The target is a sigma factor-like helix-turn-helix DNA-binding protein from Subdoligranulum, or possibly one domain of it.

Target sequence: MGDTQARRAWLNRYRQAIKQENALCARIEQATAPPVEWREQLALQVAQGLAIRREIEKAIEALPDAMQICVLRYRFLACMTTKQTAQRLGYTAGQINRIQADGLDALTVPEVQE

Starting binder: MLFFSRKAKSISPESVEEALDEADEFLDENPGEPVLVRIVFAEPGEVPPSLLDAIRERLARRGFEVRNVEPGVHPNLDSPDPLRPVINILLAPA

Backbone model:
Amino acid sequence: MGDTQARRAWLNRYRQAIKQENALCARIEQATAPPVEWREQLALQVAQGLAIRREIEKAIEALPDAMQICVLRYRFLACMTTKQTAQRLGYTAGQINRIQADGLDALTVPEVQE
Amino acid sequence: MLFFSRKAKSISPESVEEALDEADEFLDENPGEPVLVRIVFAEPGEVPPSLLDAIRERLARRGFEVRNVEPGVHPNLDSPDPLRPVINILLAPA
């Protein structure tokens, strides 16, 4: 597993947090009498997601290239696909992939020792 | 921590006031806990700084300690347009 895959996984934490938030919201909405614990769990999930988003925003904003910042924000904070990002920016998917790869290579992620 | 979310029809003081009226009831009923309030807008657009300031002043007038008010987006992973403007408000325990 290369550094690029680890950086992509680190960035994908926000998308995963949103998936978990949405799933819990849907479960609560569909229940006749949802347990209070589910609403408490949702509050924690939302707070975790916002903290994760803030970490990712800081790492992306430290990039030296404005287009790398823009592409990574669309891809990993707005959670758009490569195709959606390309359409929004007027680029091809190939161009987005190259800009993203360059951004990932330049990205400094917080590192926690064991 | 507690979470309260309410939809607002438009990015405007009037729509936000309606959402905050409902938030006031929730906050009054749940003292002693920090609360994250999210206002989710039905229309696209940018949230002007003046609206953030108005929210802060409005909640302060009601006696709430506002720790943070920030604009953002909430991704909709099931939609071709995943952007929904939001305002996230963090309130200290009452």

All structures and binding outcomes here are computed predictions, not measurements.

What do the binder loop edits L77->I, P82->V and L83->Q do? L77 lies against target R15, I18, K19 and C79, P82 against target M80, and L83 against target A78 and M80. Predicted binding is weaker than for the starting binder, which remains the reference. The mutant cannot be placed reliably; reshaping nonpolar contacts and making one polar may spoil the fit.

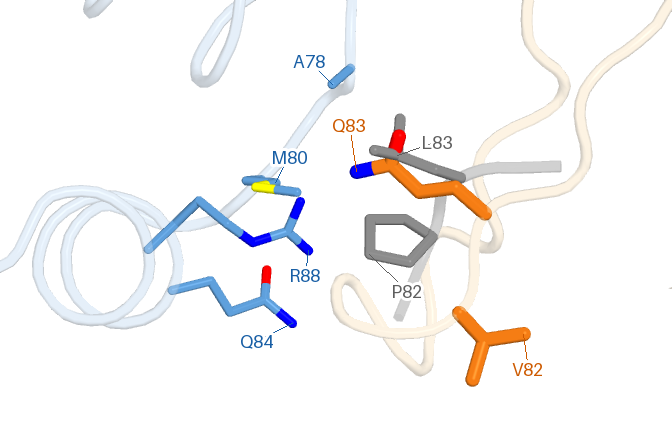
L83->Q and P82->V on the reference pose near target A78, M80 and R88, with old side chains gray, new ones orange and target residues blue. In every panel, a dashed line is a polar contact in that particular model; the text goes by what most predictions agree on, which may be fewer bonds.

How does a mutant with R38->D, E70->W and P80->N fare? On the binder's strands, R38 and E70 form salt bridges with target E21 and R54, while loop residue P80 hydrogen-bonds through its backbone to target Q84. The edits are predicted to diminish binding. No dependable pose emerges, though an aspartate facing target E21 could be repelled.

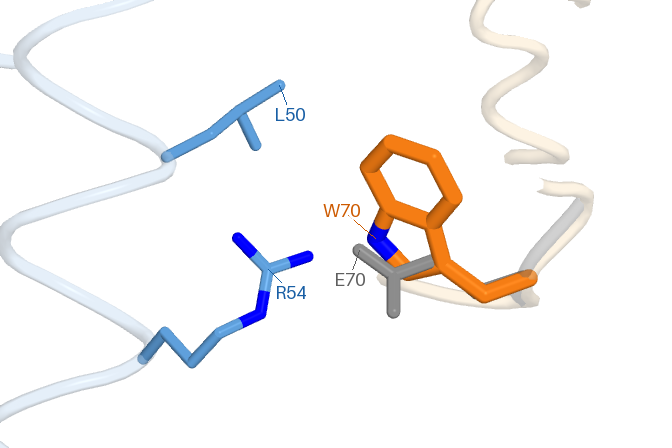
E70->W on the reference pose, beside target L50 and R54.

What about M1->L, E70->Q and L77->M? The binder's M1 rests on target A47, E70 pairs with target R54, and L77 covers target I18 and its neighbors. This mutant is a poorer predicted binder. Its placement is uncertain, so the lost charge cannot be separated from the changes in shape.

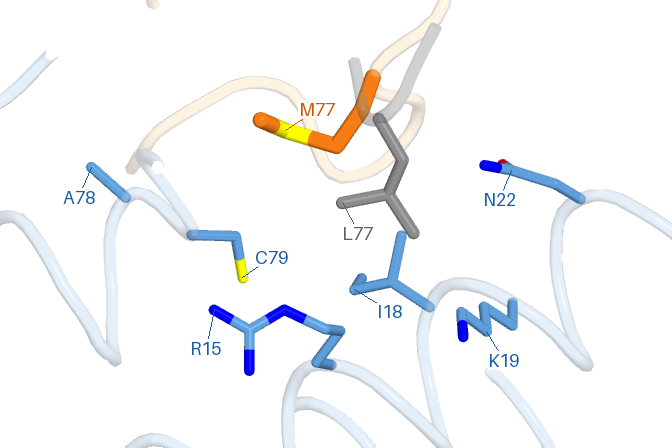
L77->M on the reference pose, near target R15, I18, K19 and C79.

Now take R38->K, V73->R and P75->D: what follows? R38 pairs with target E21, V73 grazes target Y14, and P75, on the third strand, nestles against target Y14, I18, A78 and C79. The result is a predicted loss, with no trustworthy pose. Putting a charge into proline's nonpolar surroundings is one plausible cost.

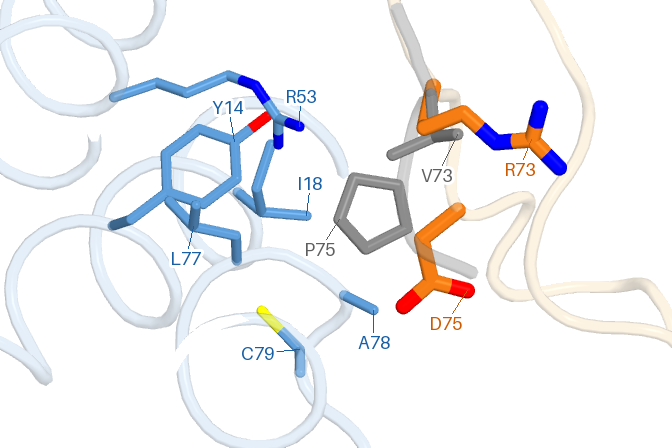
V73->R and P75->D on the reference pose, near target Y14, I18, R53 and A78.

What does N68->L do alone? This third-strand asparagine only brushes target R54. Predicted binding is about the same, and the edit is not kept. The leucine reaches target L50, but binder P75, L77 and L83 lose touch with target C79, R15 and A78, respectively, perhaps offsetting the new packing.

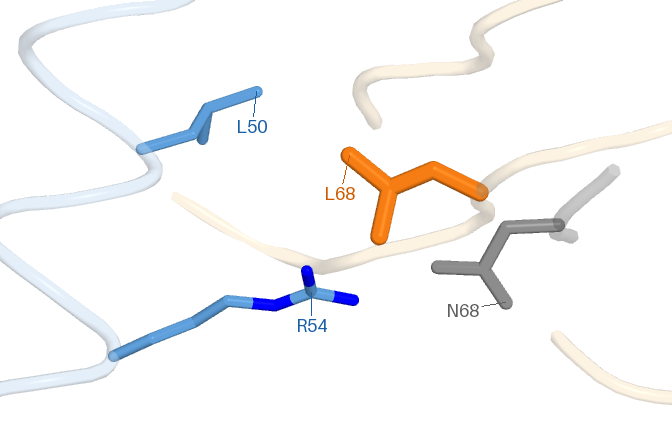
N68->L beside target L50 and R54.

Does L91->K matter? L91, on the binder's fourth strand, has no lasting contact with the target. The edit is predicted to diminish binding, and the pose becomes uncertain. Contacts do not explain this; the leucine may support the binder's own fold.

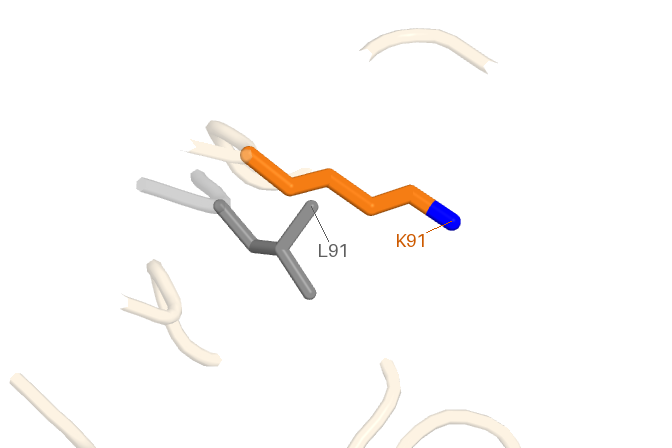
L91->K, with no target residue close enough to draw.

What if N68->L comes with H74->N and L77->F? N68 skims target R54, H74 lightly touches target I18, E21 and N22, and L77 sits against target R15, I18, K19 and C79. Predicted binding is weaker, and no clear arrangement is found. Since N68->L alone makes little difference, suspicion falls on the smaller residue at 74, the bulkier one at 77, or the combination.

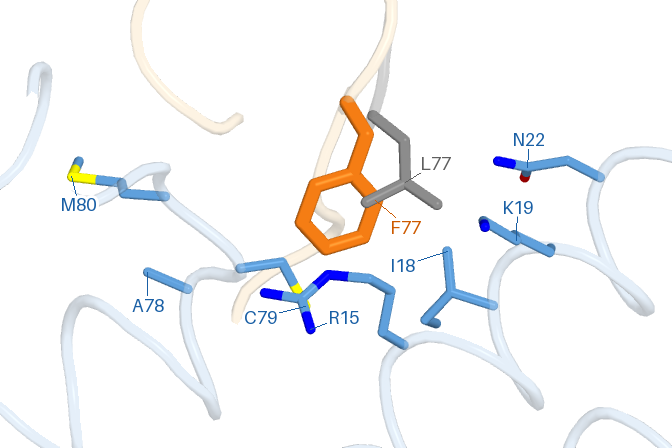
L77->F on the reference pose, near target R15, I18, K19 and C79.

How about F3->M, P75->S and L77->V? F3, on the first strand, leans on target L42, A43 and V46, while P75 and L77 share target I18 and C79. The mutant is a poorer predicted binder and has no reliable pose. Each edit trims a nonpolar side chain or makes it polar, so packing may suffer at both patches.

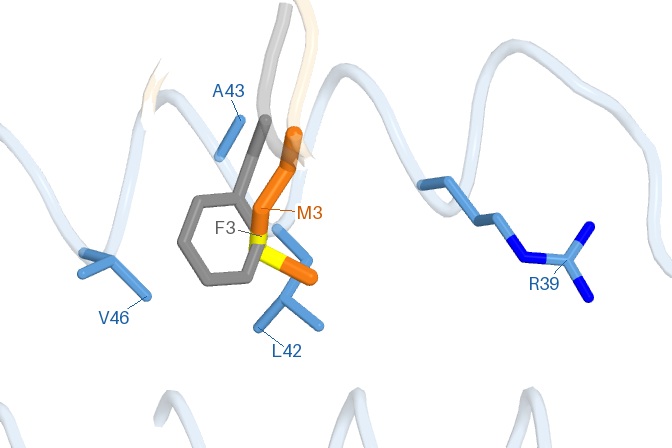
F3->M beside target R39, L42, A43 and V46.

What comes of M1->Q, E70->R and V73->A? M1 touches target A47, E70 bridges to target R54, and V73 just reaches target Y14. Together they give a predicted loss. The model cannot settle on a pose, and although the charge reversal is conspicuous, nothing singles it out.

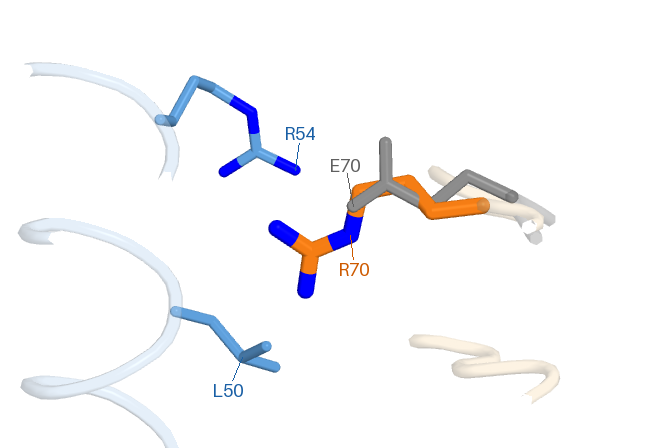
E70->R on the reference pose, near target L50 and R54.

What is the effect of P82->W? This loop proline rests against target M80. Predicted binding hardly changes, and the reference stays. The pose is too doubtful to say whether the large ring finds a partner.

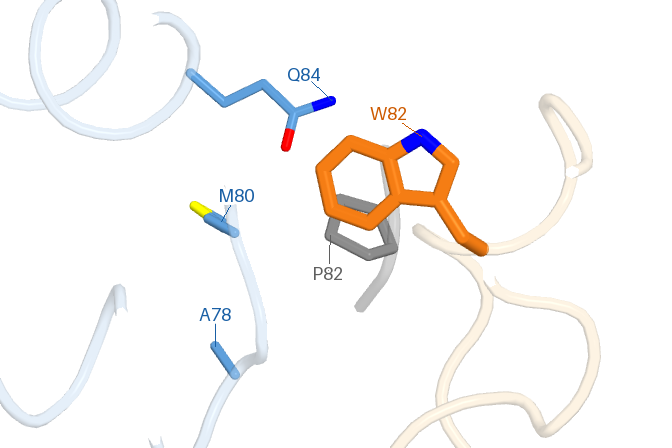
P82->W near target A78, M80 and Q84.

Does V73->T change anything? The valine makes only glancing contact with target Y14. The mutant is predicted to bind about as well as the reference and is set aside. Threonine hydrogen-bonds to target R53, but an exposed bond may offer little over bonding to water.

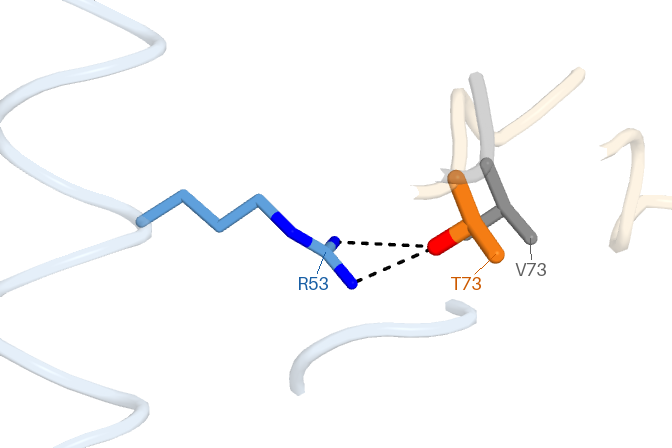
V73->T beside target R53.

What happens with F64->N, P71->L and N88->W? Loop residue F64 and third-strand P71 have no regular target partners, while N88, on the fourth strand, touches target L50. These edits are predicted to boost binding, and the mutant becomes the reference. W88 lies against target L50 and R53, L71 grazes R53, and N64 stays out of contact. Binder L83 also picks up target Y74 and R88. Tryptophan's broad face plausibly covers the target helix better, but no mutant isolates its contribution.

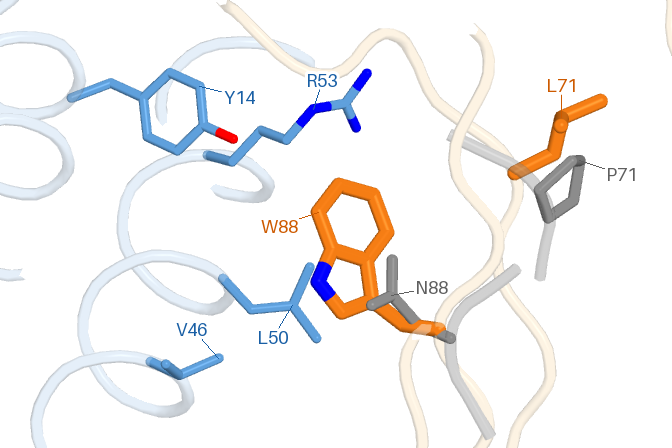
N88->W and P71->L near target Y14, V46, L50 and R53.

How does L83->W compare with this reference? The loop leucine now fits against target Y74, M80 and R88. Predicted binding is far weaker. No convincing pose remains, suggesting that the site cannot hold so large a ring.

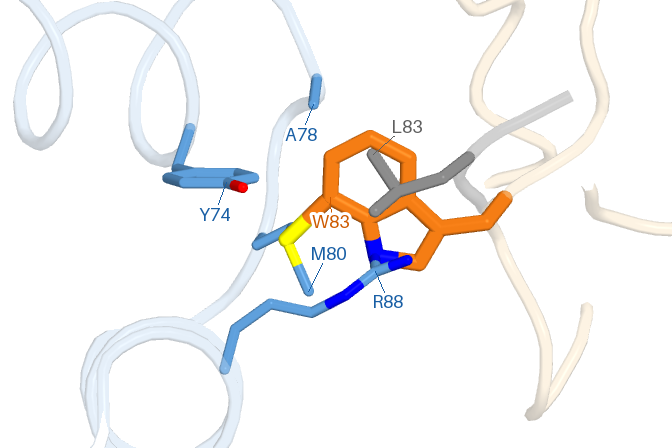
L83->W among target Y74, A78, M80 and R88.

And E70->Q, V73->I and D81->F? E70 packs and pairs with target R54, V73 brushes target R53, L77 and A78, and loop residue D81 has no consistent partner in this reference. The mutant shows a large predicted loss. With its placement unresolved, the blame could lie with the removed charges, the added bulk, or both.

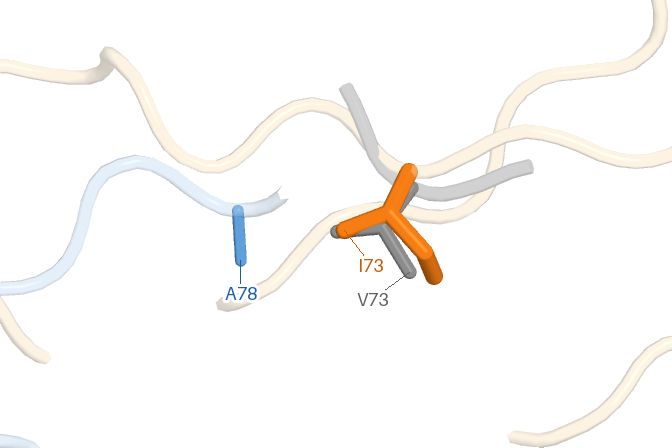
V73->I on the reference pose, near target A78.

What does P75->W do? The proline is tucked against target Y14, I18 and C79. This mutant is a much poorer predicted binder and cannot be positioned with confidence. Aspartate and serine here also appear in mutants with predicted losses, so the site probably suits a compact nonpolar ring.

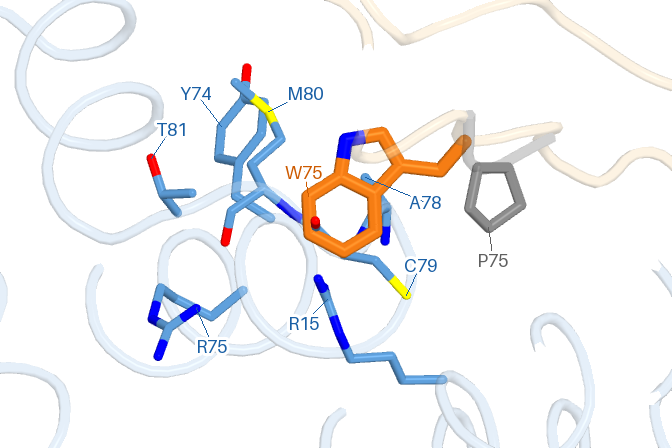
P75->W on the reference pose, near target R15, Y74, A78 and C79.

What about P85->Q? This fourth-strand proline makes no sustained target contact. Predicted binding is far stronger, and the mutant becomes the reference. Q85 has no steady partner either, but the pose shifts. Binder M1 gains target R39 and A43, F3 trades target A43 and V46 for I28, and binder R38 loses its salt bridge to target E21. The effect seems indirect: removing proline's backbone constraint may let the strand adjust and the binder seat differently.

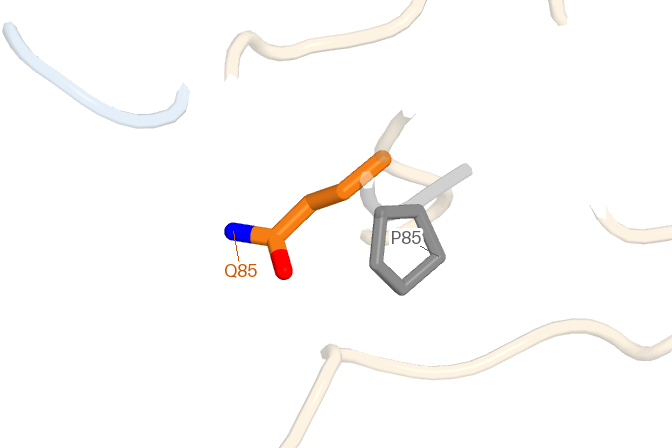
P85->Q with the earlier binder laid onto the mutant's pose, and no target residue close enough to draw.

Does E17->D make a difference? E17 sits on the binder's first helix, without a steady target contact. Predicted binding is essentially unchanged, so the reference stands. D17 also stays clear, as might be expected of so mild a swap. Elsewhere, binder H74 gains target V46, while F3 and R38 lose target I28 and C25, respectively.

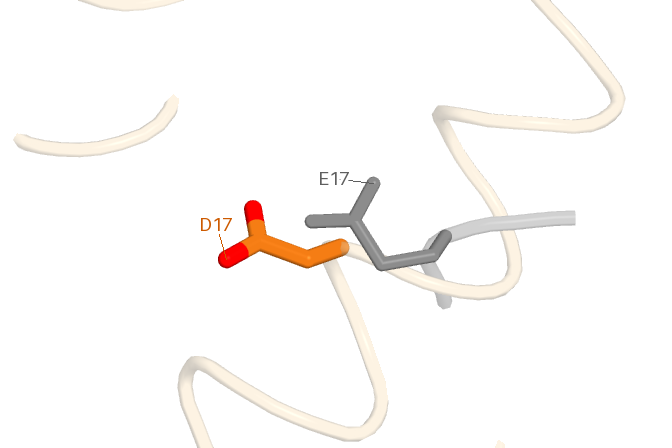
E17->D, with no target residue close enough to draw.

What does E70->R do by itself? The glutamate lies against target L50 and forms a salt bridge with target R54. There is no real predicted gain or loss, and the edit is not carried forward. Arginine rests on target A47 and hydrogen-bonds to its backbone, which may compensate. The salt bridge thus looks replaceable in this pose.

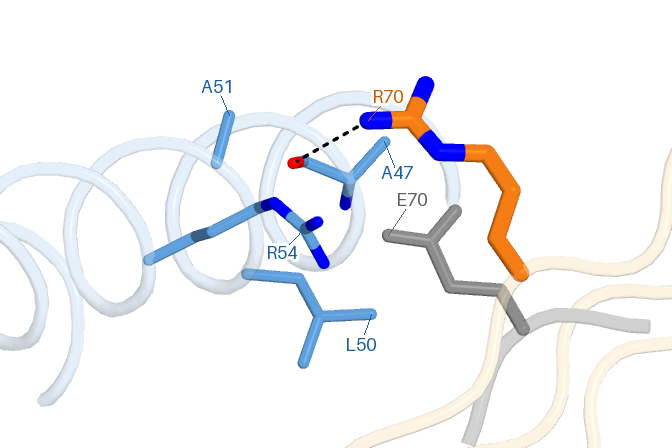
E70->R near target A47, L50, A51 and R54.

The best design carries F64->N, P71->L, P85->Q and N88->W. It is a far better predicted binder than the start, and its interface is modelled with confidence.

Final binder: MLFFSRKAKSISPESVEEALDEADEFLDENPGEPVLVRIVFAEPGEVPPSLLDAIRERLARRGNEVRNVELGVHPNLDSPDPLRQVIWILLAPA

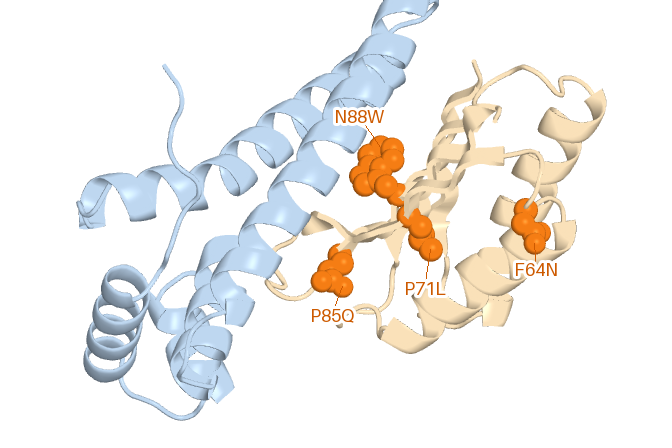
The whole final complex, with the target pale blue, the binder pale orange and the changed side chains as orange spheres.

The predictions favor nonpolar coverage of the target's helices, edged with polar contacts. Binder M1, F3 and L36 together cover target I28, R39, L42 and A43. A large aromatic suits binder position 88, where tryptophan now lies against target C25, L42 and V46 and hydrogen-bonds to target E21. Binder H74 also bonds to E21 while packing among target Y14, I18, G49 and L50. Binder R38 and E70 pair with target E29 and R54, though arginine serves about equally at 70.

Around target I18, A78, C79 and R88, the predictions favor modest nonpolar side chains: proline at binder position 75 and leucine at 77 and 83, though 77 is only ever changed alongside other edits. They argue against tryptophan at 75 or 83 and lysine at 91. They also favor glutamine over proline at 85, showing that a residue outside the contact surface can shape how the whole binder sits.